# Shaping a minibinder against a cupin domain

The surface this minibinder covers is mostly β-strand, with aromatic side chains, scattered charges and backbone groups available for hydrogen bonding. It belongs to an (S)-ureidoglycine aminohydrolase cupin domain-containing protein from Bacteroidota.

Target sequence: MNKIFINKNIDAEKLDKIKKWPIWEKDVSHFSISYEYTEECYIIEGRVMIECEGEIYHLEPGDFVRIDKGLSCIWDIKEKVRKYYDYIK

Starting binder, 92 residues: SEEEIEEEIEMLVEIILANPDDVDEIIEIIARDMTEEQFQIMQRRLHELYERNQEEEEDEGGQGEENRELNELIQRIQQKAVYYYQQFHQSQ

Computed backbone of the complex, before any changes:
Amino acid sequence: MNKIFINKNIDAEKLDKIKKWPIWEKDVSHFSISYEYTEECYIIEGRVMIECEGEIYHLEPGDFVRIDKGLSCIWDIKEKVRKYYDYIK
Amino acid sequence: SEEEIEEEIEMLVEIILANPDDVDEIIEIIARDMTEEQFQIMQRRLHELYERNQEEEEDEGGQGEENRELNELIQRIQQKAVYYYQQFHQSQ
Repeated sequence: MNKIFINKNIDAEKLDKIKKWPIWEKDVSHFSISYEYTEECYIIEGRVMIECEGEIYHLEPGDFVRIDKGLSCIWDIKEKVRKYYDYIK
Repeated sequence: SEEEIEEEIEMLVEIILANPDDVDEIIEIIARDMTEEQFQIMQRRLHELYERNQEEEEDEGGQGEENRELNELIQRIQQKAVYYYQQFHQSQ
């Protein structure tokens, strides 16, 4: 079962590990992406709407997000986003 | 020099795009020895190519399928590069 998970309360130990991940930035825009790898990311700043398989998710600073491989999503960036990100199997 | 690194990465990206069936093998080999500077340059090049190709897709309806396939390949390459780079360089 492929899902998007949002955790708004990650602990400090996990955040310390995440802060070593690369950072990605993108201005207001929209694009589609198909995931061959699971993305894990932590939103540093910005405001994003993700549409995935008919469901809509709103991301904001402080959100830890996991997007399972196999999903096809549309990212609609409403305010410039910065995130730590990683791709896993 | 920095210009030489940028040219090398651009050529490497072109080679990977020209050989879609070998993407996993090529990226795994190069990511093992890639420096952080090379990795960041590669990520910037992939994002730039995606944005440029996306703009062309919007303007040219008849070429939309070919441009969509290229964008999907670019995204696959980007995701694999991050995965393998982190596998080899995320020590501890």

The binder's third helix lies along the target from P22 to S32, and its fourth covers target residues S32 to Y37 and Y85 to K89. Every structure and binding effect described here is predicted by computation, not measured. Each mutant is built on the running best and compared with it.

## H47Q and Y83F

Binder H47 hydrogen-bonds to and rests against target W24, while binder Y83 lies against target Y37, I88 and K89. The mutant ranks better and becomes the running best.

Q47 keeps both interactions with W24 and adds a hydrogen bond to the backbone of target E25. F83 retains the tyrosine's neighbours and also meets target Y87. An extra polar bond and a closer aromatic fit are both plausible contributors.

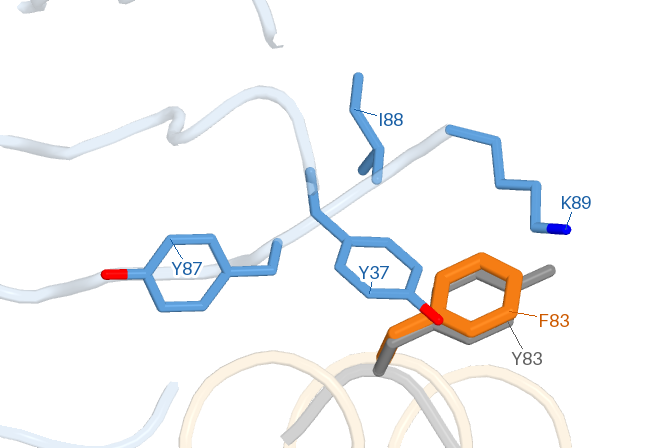
Y83F beside target Y37, Y87, I88 and K89, with the old side chain gray, the new one orange and target residues blue. Throughout, dashed lines are the polar contacts of just the one model drawn; the description keeps to bonds found in a majority of the models.

## D24N, Q79H and Y84F

Binder D24 sits near the like-charged target E36, and binder Y84 grazes target Y37. Binder Q79 hydrogen-bonds to the target backbone at S34, E36 and Y37 and contacts Y87. Together the replacements rank far worse and are discarded.

No reliable pose emerges. Q79H is the natural suspect, since a rigid imidazole may not reproduce the amide's bonding pattern, but it is not tested alone.

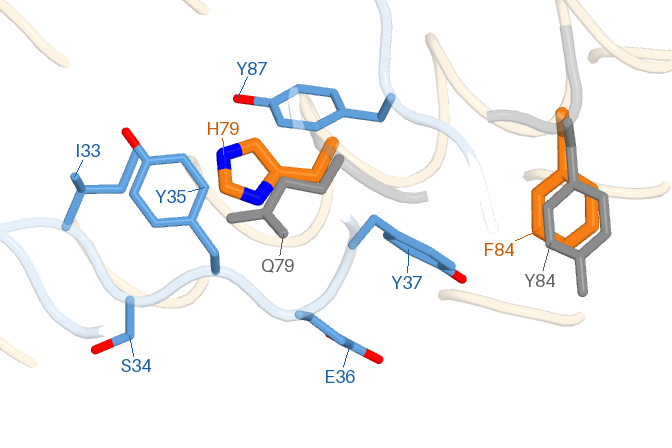
Q79H and Y84F with target S34, E36, Y37 and Y87.

## Q43E, E51L and Q78N

In the binder, Q43 hydrogen-bonds to target Y85, E51 forms a salt bridge with target K26, and Q78 brushes target Y85 and Y87. This combination is predicted to destabilize the complex and is set aside.

E43 keeps its hydrogen bond, but L51 can only lean against the lysine, and N78 makes no lasting contact. Binder Q47 also loses its hydrogen bond to target W24. The missing charge pair may account for part of the cost.

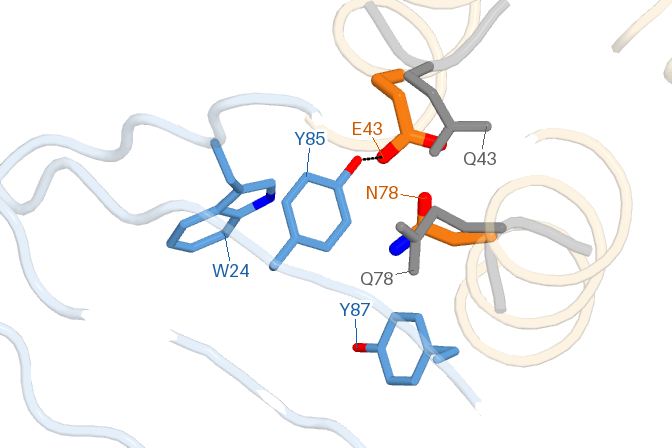
Q43E and Q78N near target W24, Y85 and Y87.

## Q75L, R76N and V82I

Binder Q75 hydrogen-bonds to the backbone of target S32 and touches I33. Binder R76 pairs with target E36, and binder V82 nestles against target Y85, D86 and Y87. The mutant ranks far worse, so the running best stands.

Its position on the target is too uncertain to read contacts from. Leucine cannot supply the side-chain hydrogen bond, asparagine lacks the charge, and isoleucine may crowd the valine's site; any of these could matter.

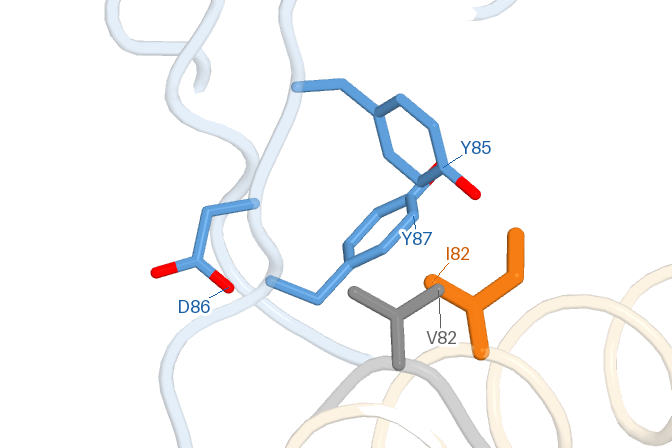
V82I beside target Y85, D86 and Y87.

## Y50F

In the running best, binder Y50 only skims target F31 and S32. Removing its hydroxyl is predicted to stabilize the complex, and F50 is carried forward.

The ring now packs against target F31. The hydroxyl probably contributed little here, and the less polar ring seems to settle more easily against its aromatic neighbour.

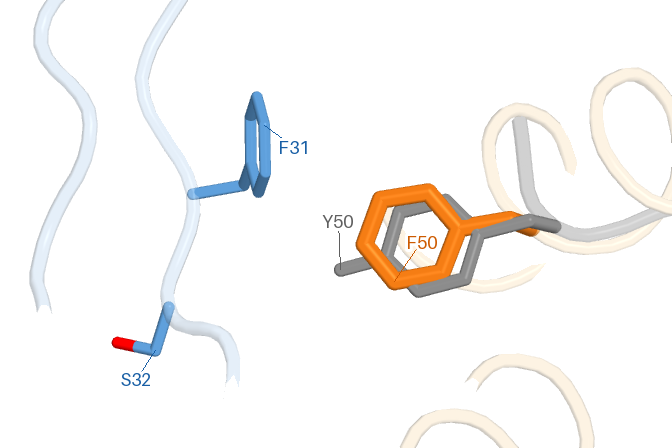
Y50F near target F31 and S32.

## V82M

Binder V82, seated against target Y85, D86 and Y87, becomes a longer, more flexible methionine. The replacement ranks worse and is not kept.

M82 reaches target P22 but leaves D86. Meanwhile binder F39 loses target P22, and binder Q47 loses the backbone of target E25. The added length appears to disturb the surrounding fit.

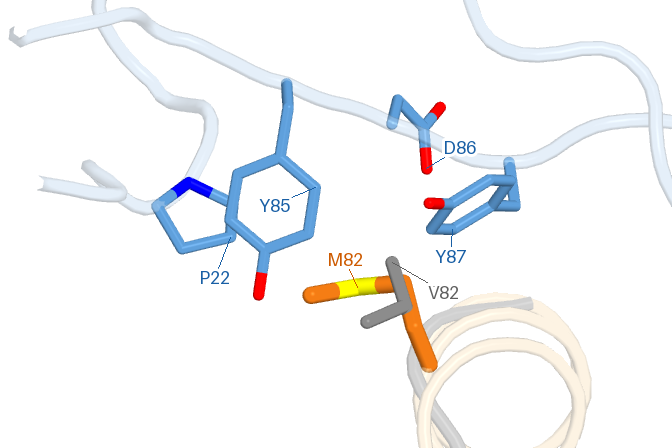
V82M among target P22, Y85, D86 and Y87.

## R76N and Q86Y

Binder R76 now makes only glancing contact with target E36, as does binder Q86 with target W21, P22 and D86. The pair is predicted to destabilize the complex and is dropped.

N76 hydrogen-bonds to E36, Y86 rests on P22, and binder Q79 gains contact with target Y37. Binder D24 also escapes the nearby charge of target E36. Against these apparent gains, the salt bridge from binder E51 to target K26 disappears, which may outweigh them.

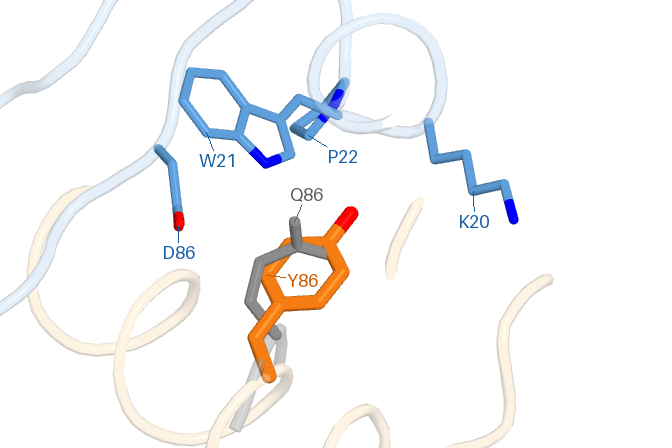
Q86Y near target K20, W21, P22 and D86.

## Q75L and V82A

These replacements remove binder Q75, which bonds to the backbone of target S32 and touches I33, and shorten binder V82 beside target Y85, D86 and Y87. The mutant ranks worse, leaving the running best unchanged.

L75 packs against target F31 and I33 without the hydrogen bond, and A82 hardly reaches the two tyrosines. Binder K80 gains a hydrogen bond to target Y37, but binder E51 loses its salt bridge to target K26. Weaker polar anchoring and an underfilled site are both possible causes.

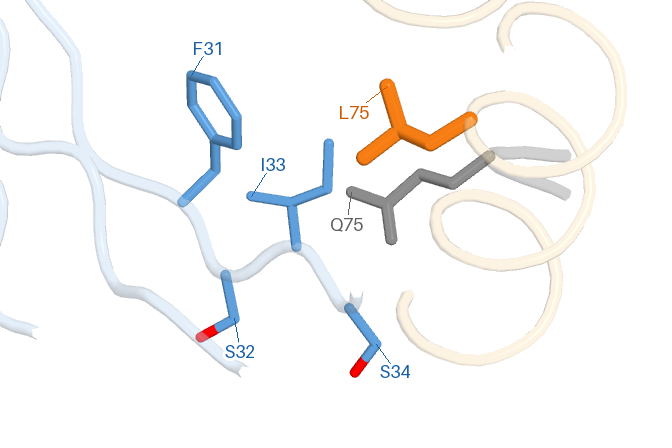
Q75L with target F31, S32, I33 and S34.

## E51D, Q78D and Q86R

Binder E51 pairs with target K26, binder Q78 has no persistent partner, and binder Q86 lightly touches target W21, P22 and D86. The mutant ranks better, and all three replacements enter the running best.

D51 preserves the salt bridge, while D78 hydrogen-bonds to and packs against target Y85. R86 lies against target W21 and D86, forming a salt bridge with the aspartate. Binder Q79 also picks up target Y37. The likely benefit is that two underused positions now have chemically complementary partners.

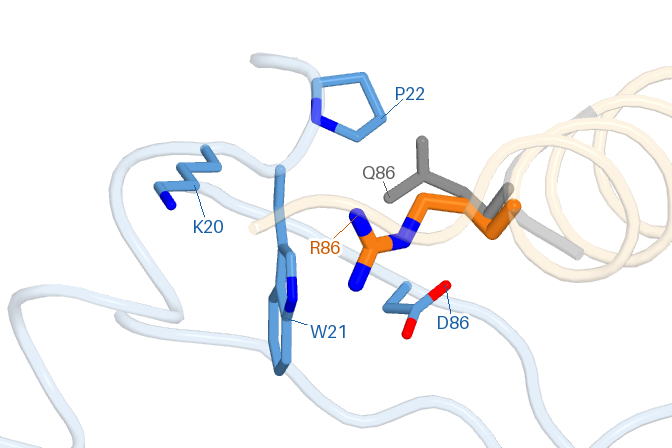
Q86R beside target K20, W21, P22 and D86.

## D59A

Binder D59, on the third helix, makes no sustained contact with the target. The alanine mutant ranks about the same and is not adopted.

A59 finds no partner either, as expected for a position outside the interface.

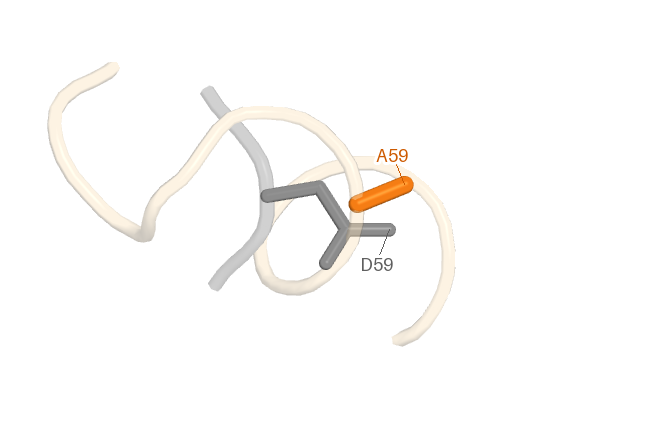
D59A, with no target residue close enough to draw.

## Q54E and Q63E

Binder Q54 hydrogen-bonds to target K26 and the backbone of target H30, whereas binder Q63 sits in a loop without a steady partner. The ranking is essentially unchanged, and both glutamines stay.

E54 only grazes target K26, S29, H30 and F31, and E63 remains unengaged. The lost hydrogen bonds may be worth little, or attraction to the nearby lysine may compensate.

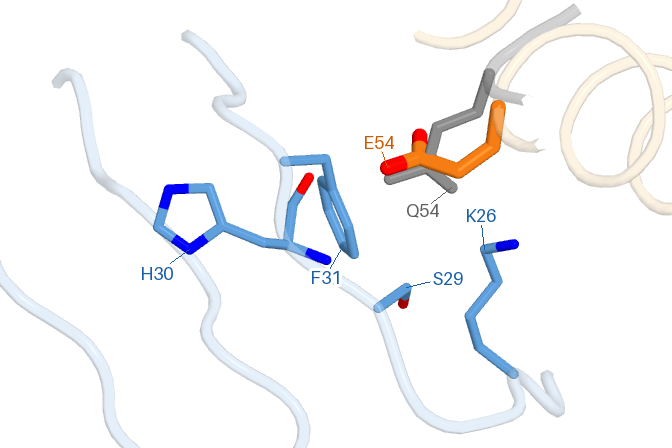
Q54E near target K26, S29, H30 and F31.

## A18E and S91F

Neither binder A18, in the first helix, nor binder S91, near the chain's end, holds a contact with the target. Predicted stability hardly changes, and the running best is retained.

The new charge and the new ring likewise find no lasting partner, which probably explains the lack of effect.

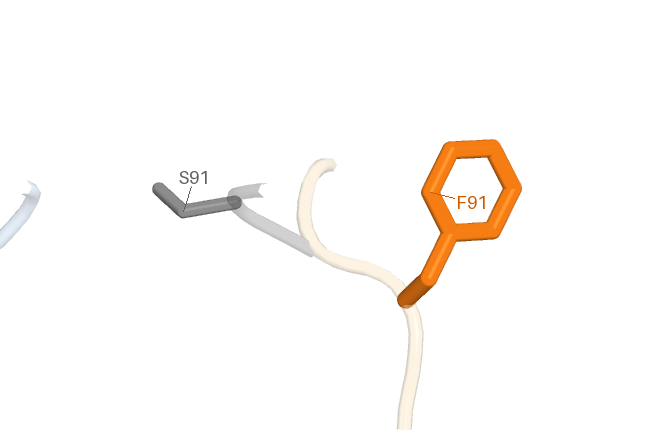
S91F with the old binder laid onto the new pose and no target residue near enough to draw.

## K80A

Binder K80 forms a salt bridge with target E36 and lies against target Y37. The alanine mutant ranks level with the running best, which keeps its lysine.

A80 barely reaches Y37, and binder Q79 loses its packing there, while binder D24 gains a hydrogen bond to that tyrosine. The new bond may offset the losses, or the salt bridge may contribute little.

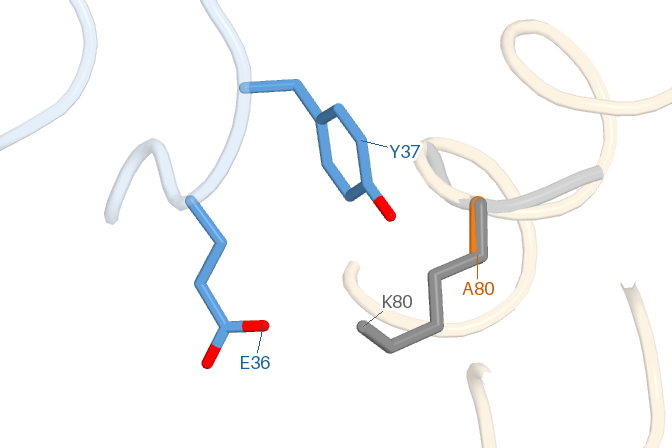
K80A beside target E36 and Y37.

## R86Y

Binder R86 packs against target W21 and D86 and pairs with the latter's charge. Tyrosine in its place is predicted to destabilize the complex, so the arginine remains.

Y86 contacts target P22 instead, and binder D78 no longer packs on target Y85. This single replacement suggests that a long, positive side chain suits the site better than a neutral ring.

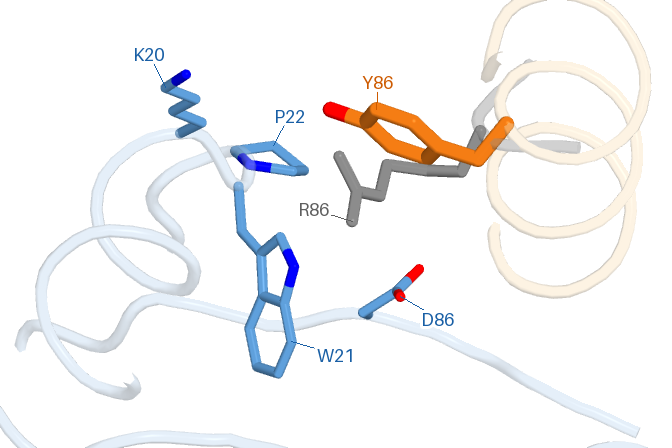
R86Y near target K20, W21, P22 and D86.

## S91F

Binder S91, which has no stable target contact, is now replaced on its own. The mutant ranks much like the running best and is not carried forward.

F91 stays unengaged. Binder Q47 loses its packing against target W24, a change that the contacts at position 91 do not explain.

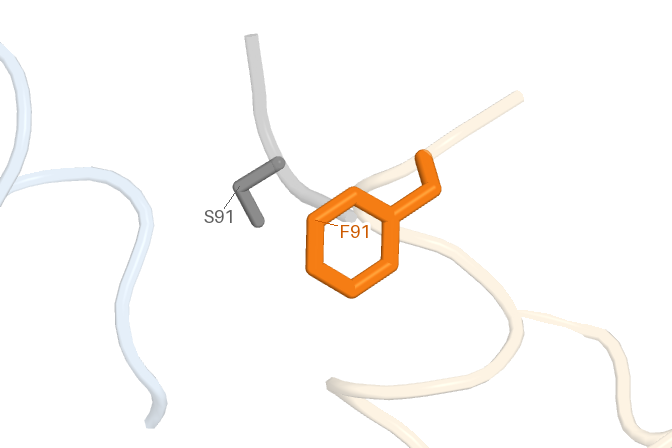
S91F alone, with the old binder laid onto the new pose and no target residue within drawing range.

## Q43E and Q47D

Binder Q43 hydrogen-bonds to target Y85, while binder Q47 now bonds to the backbone of target I23 and rests on W24. The pair leaves predicted stability about the same and is not adopted.

E43 keeps its bond, and D47 switches to a salt bridge with target K26. Binder F50 and Q54 lose their contacts with that lysine, and binder D78 loses its hydrogen bond to target Y85. The gains and losses seem to cancel.

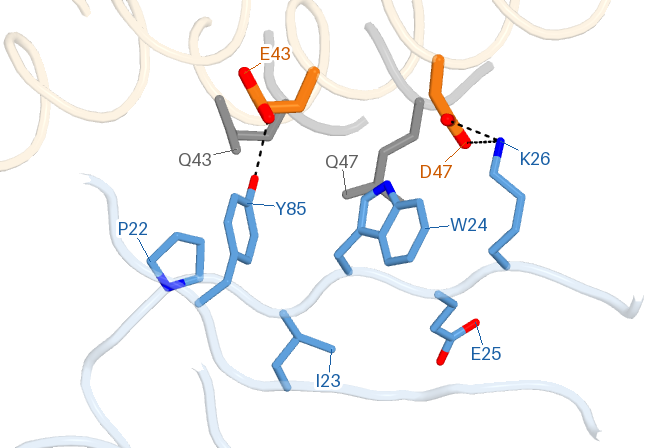
Q47D and Q43E with target I23, W24, K26 and Y85.

## What the target wants

The best design carries H47Q, Y50F, E51D, Q78D, Y83F and Q86R. It ranks far better than the start, and its modelled interface is a confident one.

Final binder: SEEEIEEEIEMLVEIILANPDDVDEIIEIIARDMTEEQFQIMQRRLQELFDRNQEEEEDEGGQGEENRELNELIQRIDQKAVFYYRQFHQSQ

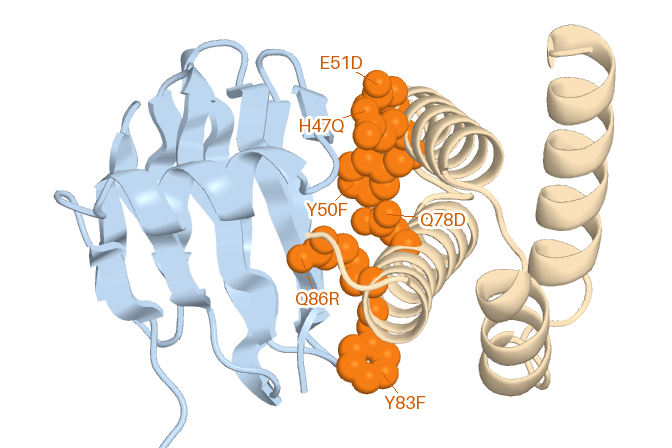
The final complex, with the target pale blue, the binder pale orange and side chains that differ from the start as orange spheres.

The predictions favor a binder that answers each target patch in kind. For packing, they favor phenylalanine at binder position 50 against target F31, and a compact valine at 82 against target Y85 and Y87. For charge, they favor an acid at binder position 51 opposite target K26 and arginine at 86 opposite target D86. Binder Q47, D78 and F83 also fit well, although each arrives alongside other replacements.

Binder Q75 and Q79 hydrogen-bond to the target backbone and look worth preserving, since every mutant that replaces either ranks lower, though never with that replacement alone. The clearest things to avoid are methionine at binder position 82 and tyrosine in place of R86, with more tentative evidence against leucine at 51 and alanine or isoleucine at 82. Binder positions 54 and 80 appear tolerant despite their contacts, and the replacements away from the interface bring no predicted gain.